The target was a PqqD family protein from Actinomycetota, or possibly one domain of it. The site was a largely helical surface with adjoining loops, where acidic side chains lay among hydrophobic ones.

Target sequence: MSEREGPGPEPGLNTRVKRLAGIAWRIVDEEAVLVNVKQDEVIHLDPVGSFIWSKMDGQAPMQEIADAVVEEFEVDLETALEDALVFARRLLEQGAAEVVELE

Starting binder, a nanobody of 114 residues: QVQLVESGGGLVQAGGSLRLSCAASGSDKPFYEMGWYRQAPGKQRELVAAIRGGGITNYADSVKGRFTLSRDNAKNTVYLQMNSLKPEDTAVYYCNVRNRNSYWGQGTQVTVSS

Folding the sequences together gives this model.
């Protein structure tokens, strides 16, 4: 079994998440469709989720992604932070993305 | 200027159904959150259902399993399907849409008779 660090990988403000290479995706009308061929799953994202997904390149910490959500969708920072972290956790649980370990 | 057009309210017998609709216009960006609140006479306005960016949906406990919120982002419209209606669902239902600012509809009356 793979090794794990302490409590599970709950994403936080300094967490960097990247889209997994095995996920095919495209955006149509500002909504992404993700296809996980290995697990035979299709995931549809709304415009906000698609925006966050498009920024998950393993480089930007979640704080930076949330700041971009505030500017793009004109939502308050506290809401953007909370929702971006919830969204990231869902993608991690679905096997669509992974946490980038800084080492 | 943001404008909200609510429709679908009315009088219905207990056990019946109604579908509320709220079309928002006047913003050049999608609204982050859309949903419905309600206020019965003599009571505080309460959340019924809301959907936020990323597909995060919240329902009041009293409506779970009976009401379904959905959103058409292309039309900037939110729908509330209300099934198995009860007399205690009687209230004025207010559409709420939110980005940096919060905007409210005029309200639509829902009356559920025994």
């Amino acid at each position: 079994m793979s090794e794990r660090e302490g409590p599970g990988p709950e994403p936080g403000l300094n967490t960097r998440v990247k889209r997994l290479a095995g996920i095919a995706w495209r955006i149509v009308d500002e909504e992404a469709v993700l296809v996980n061929v290995k697990q035979d799953e299709v995931i549809h994202l709304d415009p906000v989720g698609s925006f966050i997904w498009s920024k998950m390149d393993g480089q930007a910490p979640m704080q930076e992604i949330a700041d971009a959500v505030v500017e793009e969708f004109e939502v308050d920072l506290e809401t953007a932070l909370e929702d971006a972290l919830v969204f990231a956790r869902r993608l991690l649980e679905q096997g669509a993305a992974e946490v980038v370990e800084l080492e | 200027q943001v404008q909200l057009v609510e429709s679908g309210g009315g009088l219905v017998q207990a056990g019946g159904s109604l579908r509320l609709s709220c079309a928002a216009s006047g913003s050049d960006k999608p609204f982050y959150e859309m949903g419905w609140y309600r206020q019965a006479p003599g009571k505080q306005r309460e959340l019924v259902a809301a959907i936020r960016g990323g597909g995060i949906t919240n329902y009041a406990d009293s409506v779970k399993g009976r009401f379904t919120l959905s959103r058409d982002n292309a039309k900037n419209t939110v729908y509330l399907q209300m099934n198995s209606l009860k007399p205690e669902d009687t209230a004025v239902y207010y559409c709420n849409v939110r980005n940096r600012n919060s905007y409210w509809g005029q309200g639509t009356q829902v009356t559920v008779s025994s």

All structures and binding effects described here were computed, and none was measured. Residues are numbered sequentially along each chain, not by an antibody scheme.

In the starting model, the binder's CDR1 placed Lys29 against target Glu74 and Tyr32 among target Val48, Val75, Thr79 and Asp83. CDR2 reached target Asp46, Asp83 and Val86, CDR3 met Glu74 and Asp76, and the framework touched Glu31, Asp46 and Pro47. Each mutant carried one replacement in the binder and was compared with the incumbent, the best design up to that point.

The binder bearing Asn99→Ile, in CDR3, was predicted to engage the target far less tightly than the incumbent. Asn99 had only grazed target Phe73 and Glu74, yet the mutant had no reliable pose. Such light contacts did not explain so large a loss.

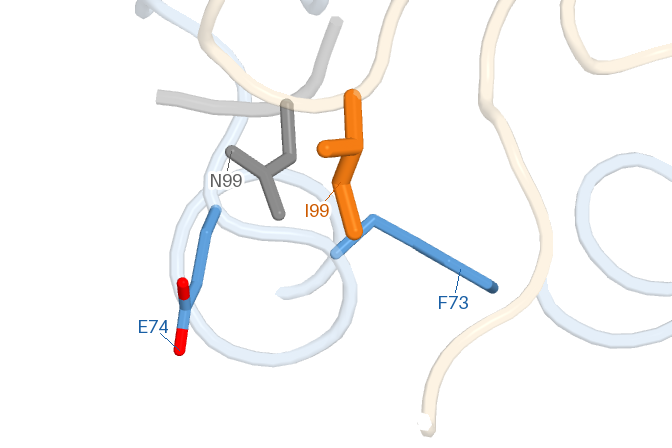
Asn99→Ile beside target Phe73 and Glu74, with the old side chain gray, the new one orange and target residues blue. These views use one predicted model apiece and draw its polar contacts as dashes; the text follows the consensus of the predictions, so the two can differ.

Judged against the incumbent, Gly55→Asp in CDR2 conferred improved predicted binding. The glycine backbone had hydrogen-bonded to target Asp46. The aspartate packed against that residue instead, bringing like charges close, while binder Gly54 gained a backbone hydrogen bond to target Arg90. The packing and the new bond may have outweighed the repulsion. Asp55 was carried forward.

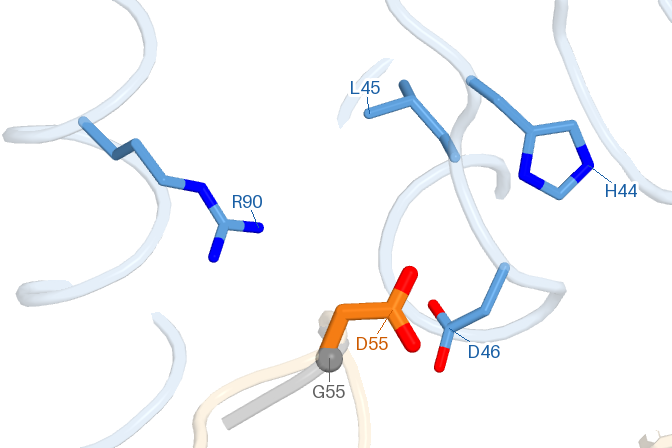
Gly55→Asp with target His44, Leu45, Asp46 and Arg90.

Taken alone, the Gly54→Asp mutant was expected to bind less tightly than the incumbent. Gly54 had made backbone hydrogen bonds to target Asp46 and Arg90. The aspartate added a salt bridge with Arg90 and packed against target Leu45, Asp46, Gly49 and Phe87, but binder Lys29 lost its salt bridge to target Glu74. Enclosing a carboxylate beside the negative Asp46 probably cost more than the new contacts returned.

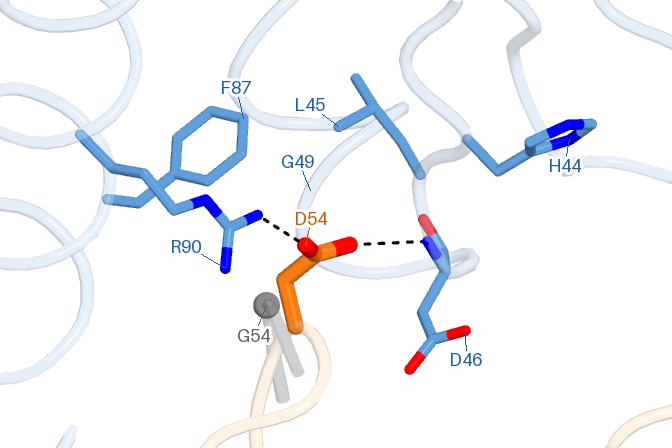
Gly54→Asp among target Leu45, Asp46, Gly49, Phe87 and Arg90.

With the incumbent as the baseline, Gly53→Arg in CDR2 sharply lowered predicted affinity. Gly53 had lain in light contact with target Asp46, Val48 and Asp83, and the mutant found no dependable pose. The nearby acids might have suited a positive charge, but there was probably too little room for its carrier.

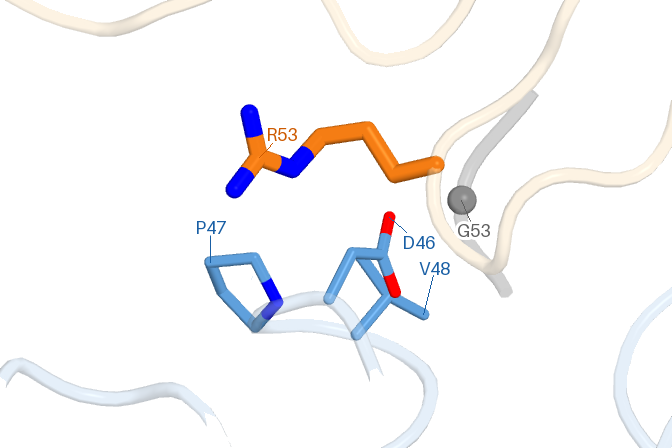
Gly53→Arg near target Asp46, Pro47 and Val48.

The binder bearing Tyr32→Lys, in CDR1, was modelled as engaging the target much less tightly than the incumbent. The tyrosine had rested against target Val48, Val75, Thr79 and Asp83, and had hydrogen-bonded to Asp83. With lysine, the complex could not be placed with confidence. A flexible, charged chain was presumably a poor substitute for a ring in these partly hydrophobic surroundings.

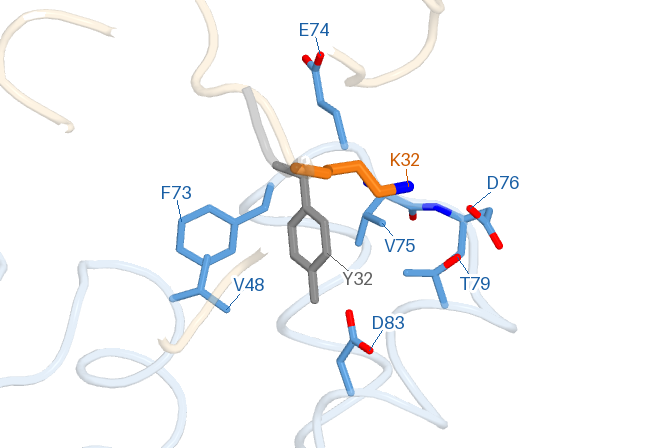
Tyr32→Lys, laid onto the earlier design's pose, with target Val48, Val75, Thr79 and Asp83.

Judged against the incumbent, Tyr32→Phe conferred greatly diminished predicted binding, again without a trustworthy pose. Phenylalanine retained the ring and lacked only the hydroxyl. This suggested that the hydrogen bond to target Asp83 mattered and that an aromatic surface was not enough.

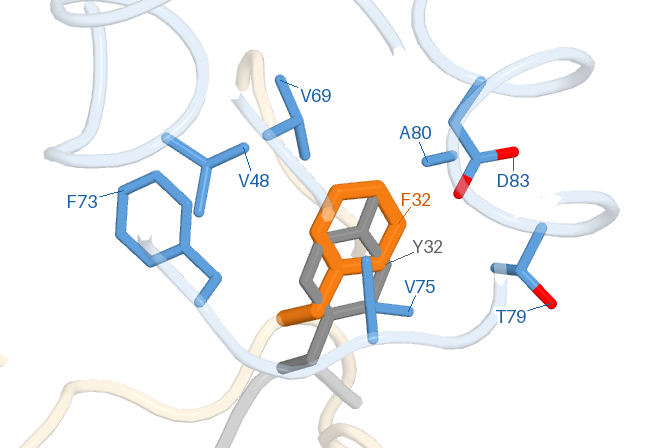
Tyr32→Phe with target Val48, Phe73, Val75, Thr79 and Asp83.

Taken alone, the Arg52→Asn mutant in CDR2 was expected to bind far less tightly than the incumbent. Arg52 had lain against target Asp83 and formed a salt bridge with it, whereas the mutant had no well-defined pose. The short, neutral amide probably lacked both the reach and the charge for that role.

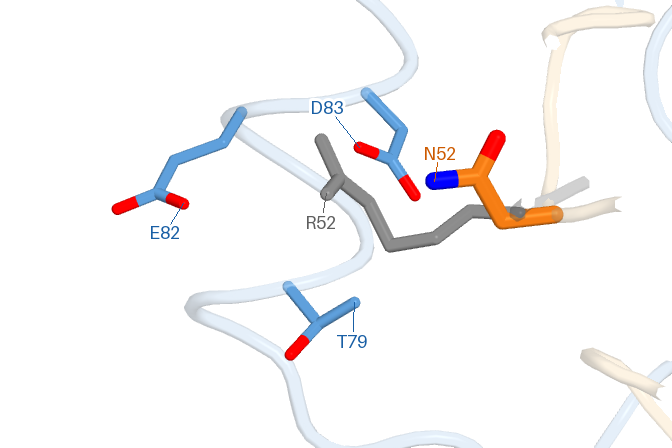
Arg52→Asn near target Thr79, Glu82 and Asp83.

With the incumbent as the baseline, Arg100→His in CDR3 left predicted affinity about level. The backbone-to-backbone hydrogen bond with target Glu74 survived, and histidine added packing and a further hydrogen bond there, while binder Lys29 stopped packing on that residue. A contact made through the main chain may explain the tolerance for a different side chain. The incumbent kept Arg100.

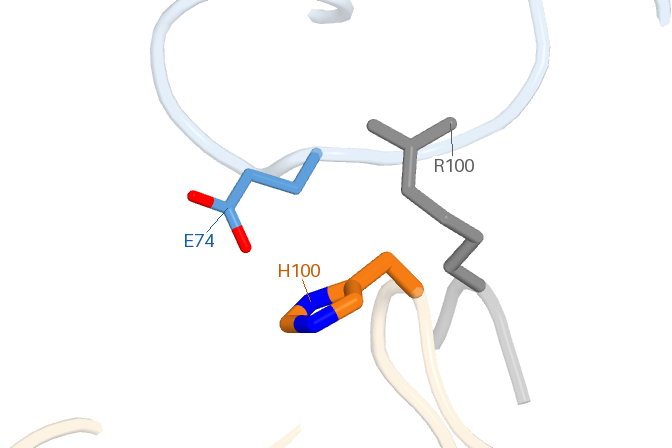
Arg100→His beside target Glu74.

The binder bearing Asp55→His was predicted to engage the target far less tightly than the incumbent. Where aspartate had packed against target Asp46, histidine only brushed Asp46, Phe87 and Arg90. Binder Gly54 lost its hydrogen bond to Arg90, and binder Lys29 lost its packing and salt bridge with target Glu74. Relieving the like-charge pairing apparently could not compensate for a less well seated loop.

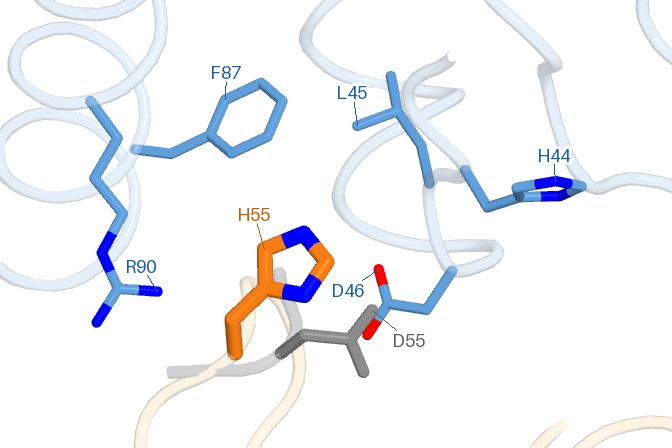
Asp55→His with target Asp46, Phe87 and Arg90.

Judged against the incumbent, Pro30→Ile in CDR1 conferred stronger predicted binding. Proline had made no consistent contact, whereas isoleucine packed against target Pro47 and Phe73. Covering this hydrophobic patch plausibly accounted for the gain, even though binder Arg98 lost its salt bridge to target Asp76. Ile30 joined Asp55 in the incumbent.

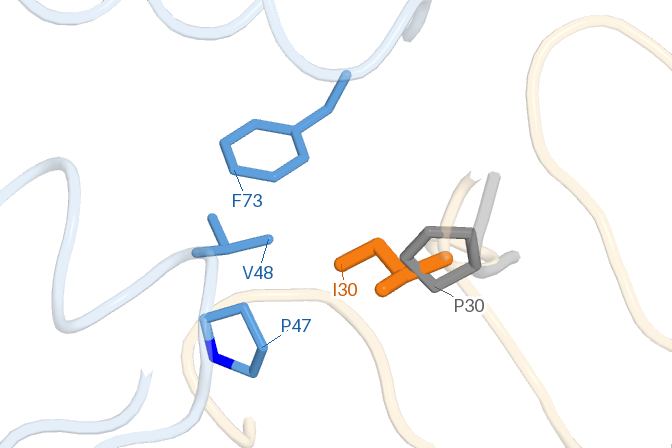
Pro30→Ile with target Pro47, Val48 and Phe73.

Taken alone, the Asn99→Leu mutant was expected to bind much less tightly than the incumbent. Like asparagine, leucine only skimmed target Phe73 and Glu74, with a slight extra touch on Val75, and binder Asn73 no longer packed on target Pro47. The contacts again explained little. Since both hydrophobic replacements fared badly, the asparagine may have helped to shape CDR3.

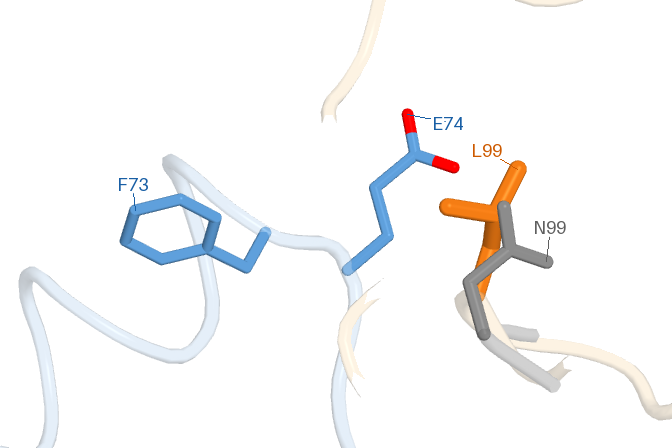
Asn99→Leu beside target Phe73 and Glu74.

With the incumbent as the baseline, Gly54→Lys steeply lowered predicted affinity. Glycine had offered a backbone hydrogen bond to target Asp46, and the mutant yielded no reliable pose. Lysine would have brought a long, positive chain close to target Phe87 and Arg90. Together with the aspartate result, this suggested that charge of either sign suited the position poorly.

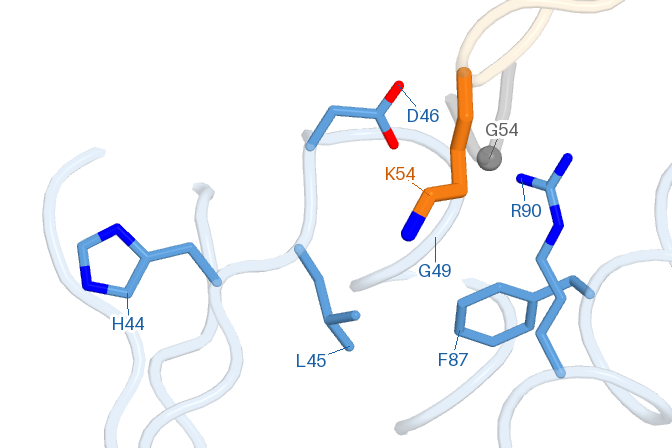
Gly54→Lys among target Leu45, Asp46, Phe87 and Arg90.

The binder bearing Gly53→Met was computed to engage the target far less tightly than the incumbent. Methionine turned glycine's light touch on target Val48 into packing, but binder Asp55 came away from target Asp46, Ile56 from Val86, and Lys29 lost its salt bridge to Glu74. The added bulk seemed to displace neighboring contacts, consistent with the arginine result.

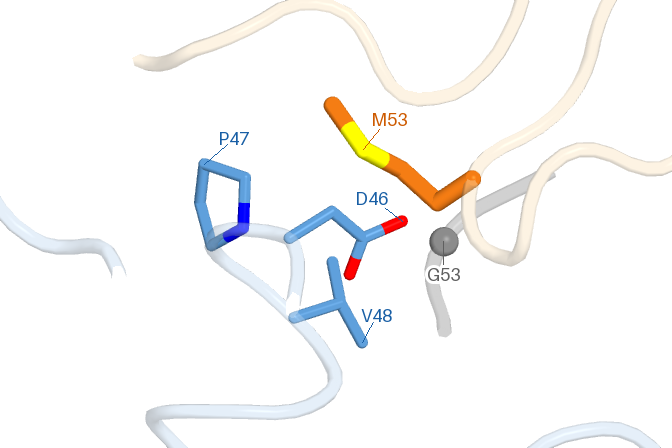
Gly53→Met near target Asp46, Pro47 and Val48.

Judged against the incumbent, Ile56→Trp in CDR2 conferred much weaker predicted binding. Isoleucine had packed against target Asp83 and Val86, but tryptophan held no lasting contact. Binder Arg98 regained its salt bridge to target Asp76, while Lys29 lost its own to Glu74. The broad indole probably could not fit where the smaller aliphatic group had sat.

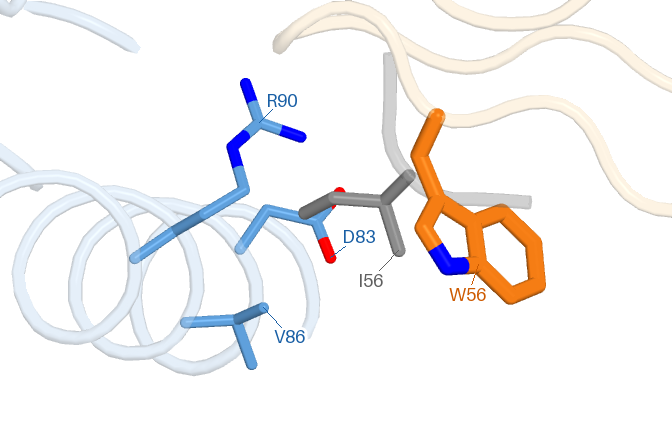
Ile56→Trp with target Asp83, Val86 and Arg90.

Taken alone, the Arg52→Pro mutant was expected to bind far less tightly than the incumbent. The salt bridge and packing with target Asp83 vanished, leaving only a faint contact with target Asp46, and binder Asp55 no longer packed there. New CDR1 contacts with target Glu30, Val69 and Phe73 did not make up for this. As with asparagine, losing the long cationic side chain was a likely cause, and proline may also have strained the backbone.

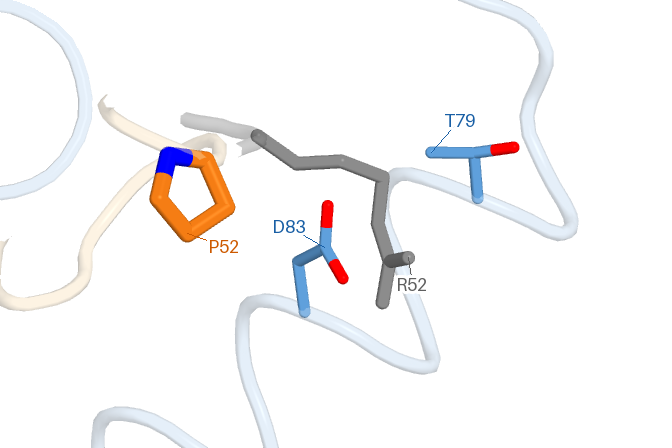
Arg52→Pro near target Thr79 and Asp83.

With the incumbent as the baseline, Gly53→Pro greatly lowered predicted affinity. Proline packed on target Val48, which glycine had only grazed, but binder Asp55 lost its packing on target Asp46 and Ile56 its packing on Asp83. Even a compact side chain was poorly tolerated, suggesting that the loop needed glycine's small size or its backbone freedom.

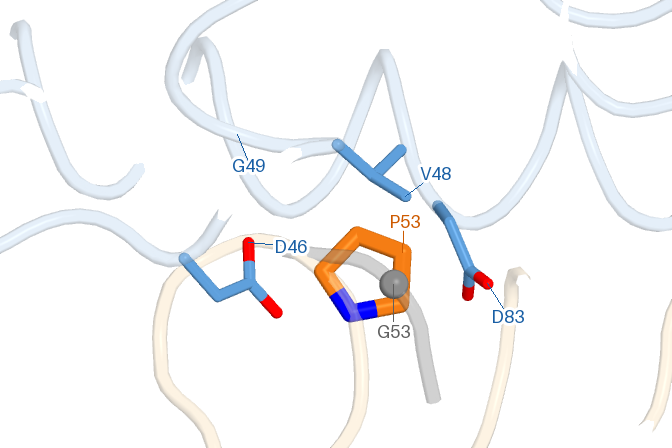
Gly53→Pro with target Asp46, Val48, Gly49 and Asp83.

The binder bearing Gly54→Val was predicted to engage the target more tightly than the incumbent. Valine kept the backbone hydrogen bond to target Asp46, made another to Arg90, and packed against target Val48, Asp83 and Phe87. Elsewhere, binder Arg52 gained a salt bridge to target Glu82, Tyr32 reached Phe73, and Lys29 hydrogen-bonded to the backbone of Glu72. A small, uncharged side chain appeared to fill a hollow that had suited neither aspartate nor lysine. Val54 was carried forward.

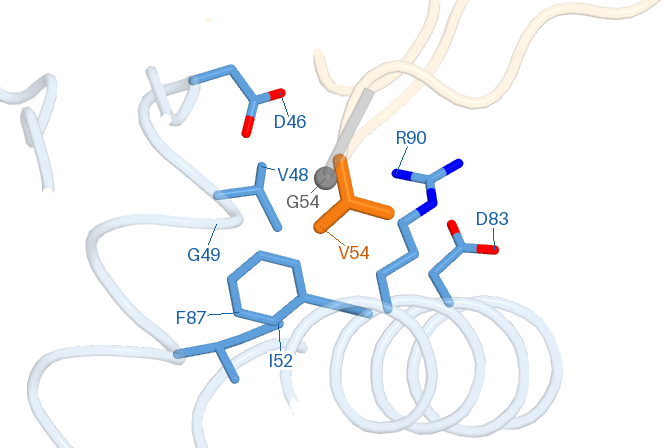
Gly54→Val among target Asp46, Val48, Asp83, Phe87 and Arg90.

Judged against the incumbent, Ile56→Val conferred diminished predicted binding. One carbon shorter, valine only brushed target Asp83 and Val86, against which isoleucine had packed. Binder Asp55 also lost its packing on target Asp46, and binder Asn73 its hydrogen bond to target Glu31. With tryptophan seemingly too large and valine too short, the position appeared sensitive to size.

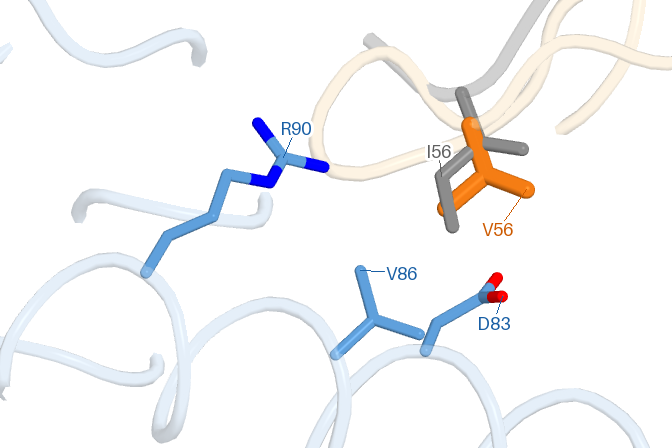
Ile56→Val with target Asp83, Val86 and Arg90.

Taken alone, the Arg52→Tyr mutant was expected to bind much less tightly than the incumbent, and it had no dependable pose. Arginine by then formed salt bridges with target Glu82 and Asp83. Tyrosine offered length and a hydrogen-bond donor but, like asparagine and proline, no positive charge, which was probably what this acidic patch required.

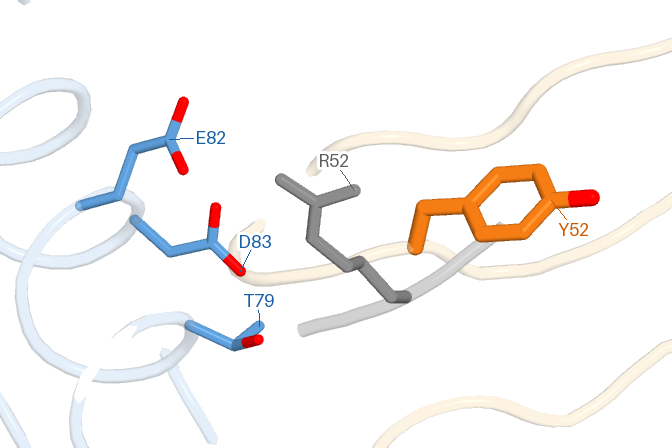
Arg52→Tyr near target Thr79, Glu82 and Asp83.

The best design overall combined Pro30→Ile, Gly54→Val and Gly55→Asp. It was predicted to bind far better than the starting nanobody, and its interface was modelled with confidence.

Final sequence: QVQLVESGGGLVQAGGSLRLSCAASGSDKIFYEMGWYRQAPGKQRELVAAIRGVDITNYADSVKGRFTLSRDNAKNTVYLQMNSLKPEDTAVYYCNVRNRNSYWGQGTQVTVSS

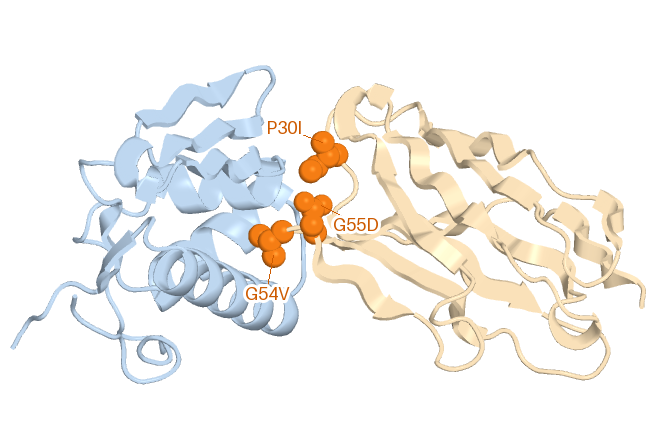
The whole final complex, with the target pale blue, the binder pale orange and the side chains that differ from the start as orange spheres.

The predictions favored a binder anchored around target Asp83, with tyrosine at binder position 32 supplying a ring and a hydroxyl, and arginine at 52 pairing with target Glu82 and Asp83. Around these they favored closely sized aliphatic groups: isoleucine at 30 against target Pro47 and Phe73, valine at 54 against Val48 and Phe87, and isoleucine at 56 against Val86. Glycine was preferred at binder position 53, aspartate at 55 despite the nearby target Asp46, and asparagine at 99. Position 100, which held target Glu74 through its backbone, accepted arginine or histidine. Binder Lys29, Arg71 and Asn73 also made contacts but were never varied.

The predictions disfavored added bulk at 53, charge at 54, histidine at 55, a larger or smaller residue at 56, hydrophobic replacements at 99, and any loss of the hydroxyl at 32 or the positive charge at 52. Although the site was acidic, none of the replacements that added a positive charge improved modelled binding, and close fit appeared the better guide.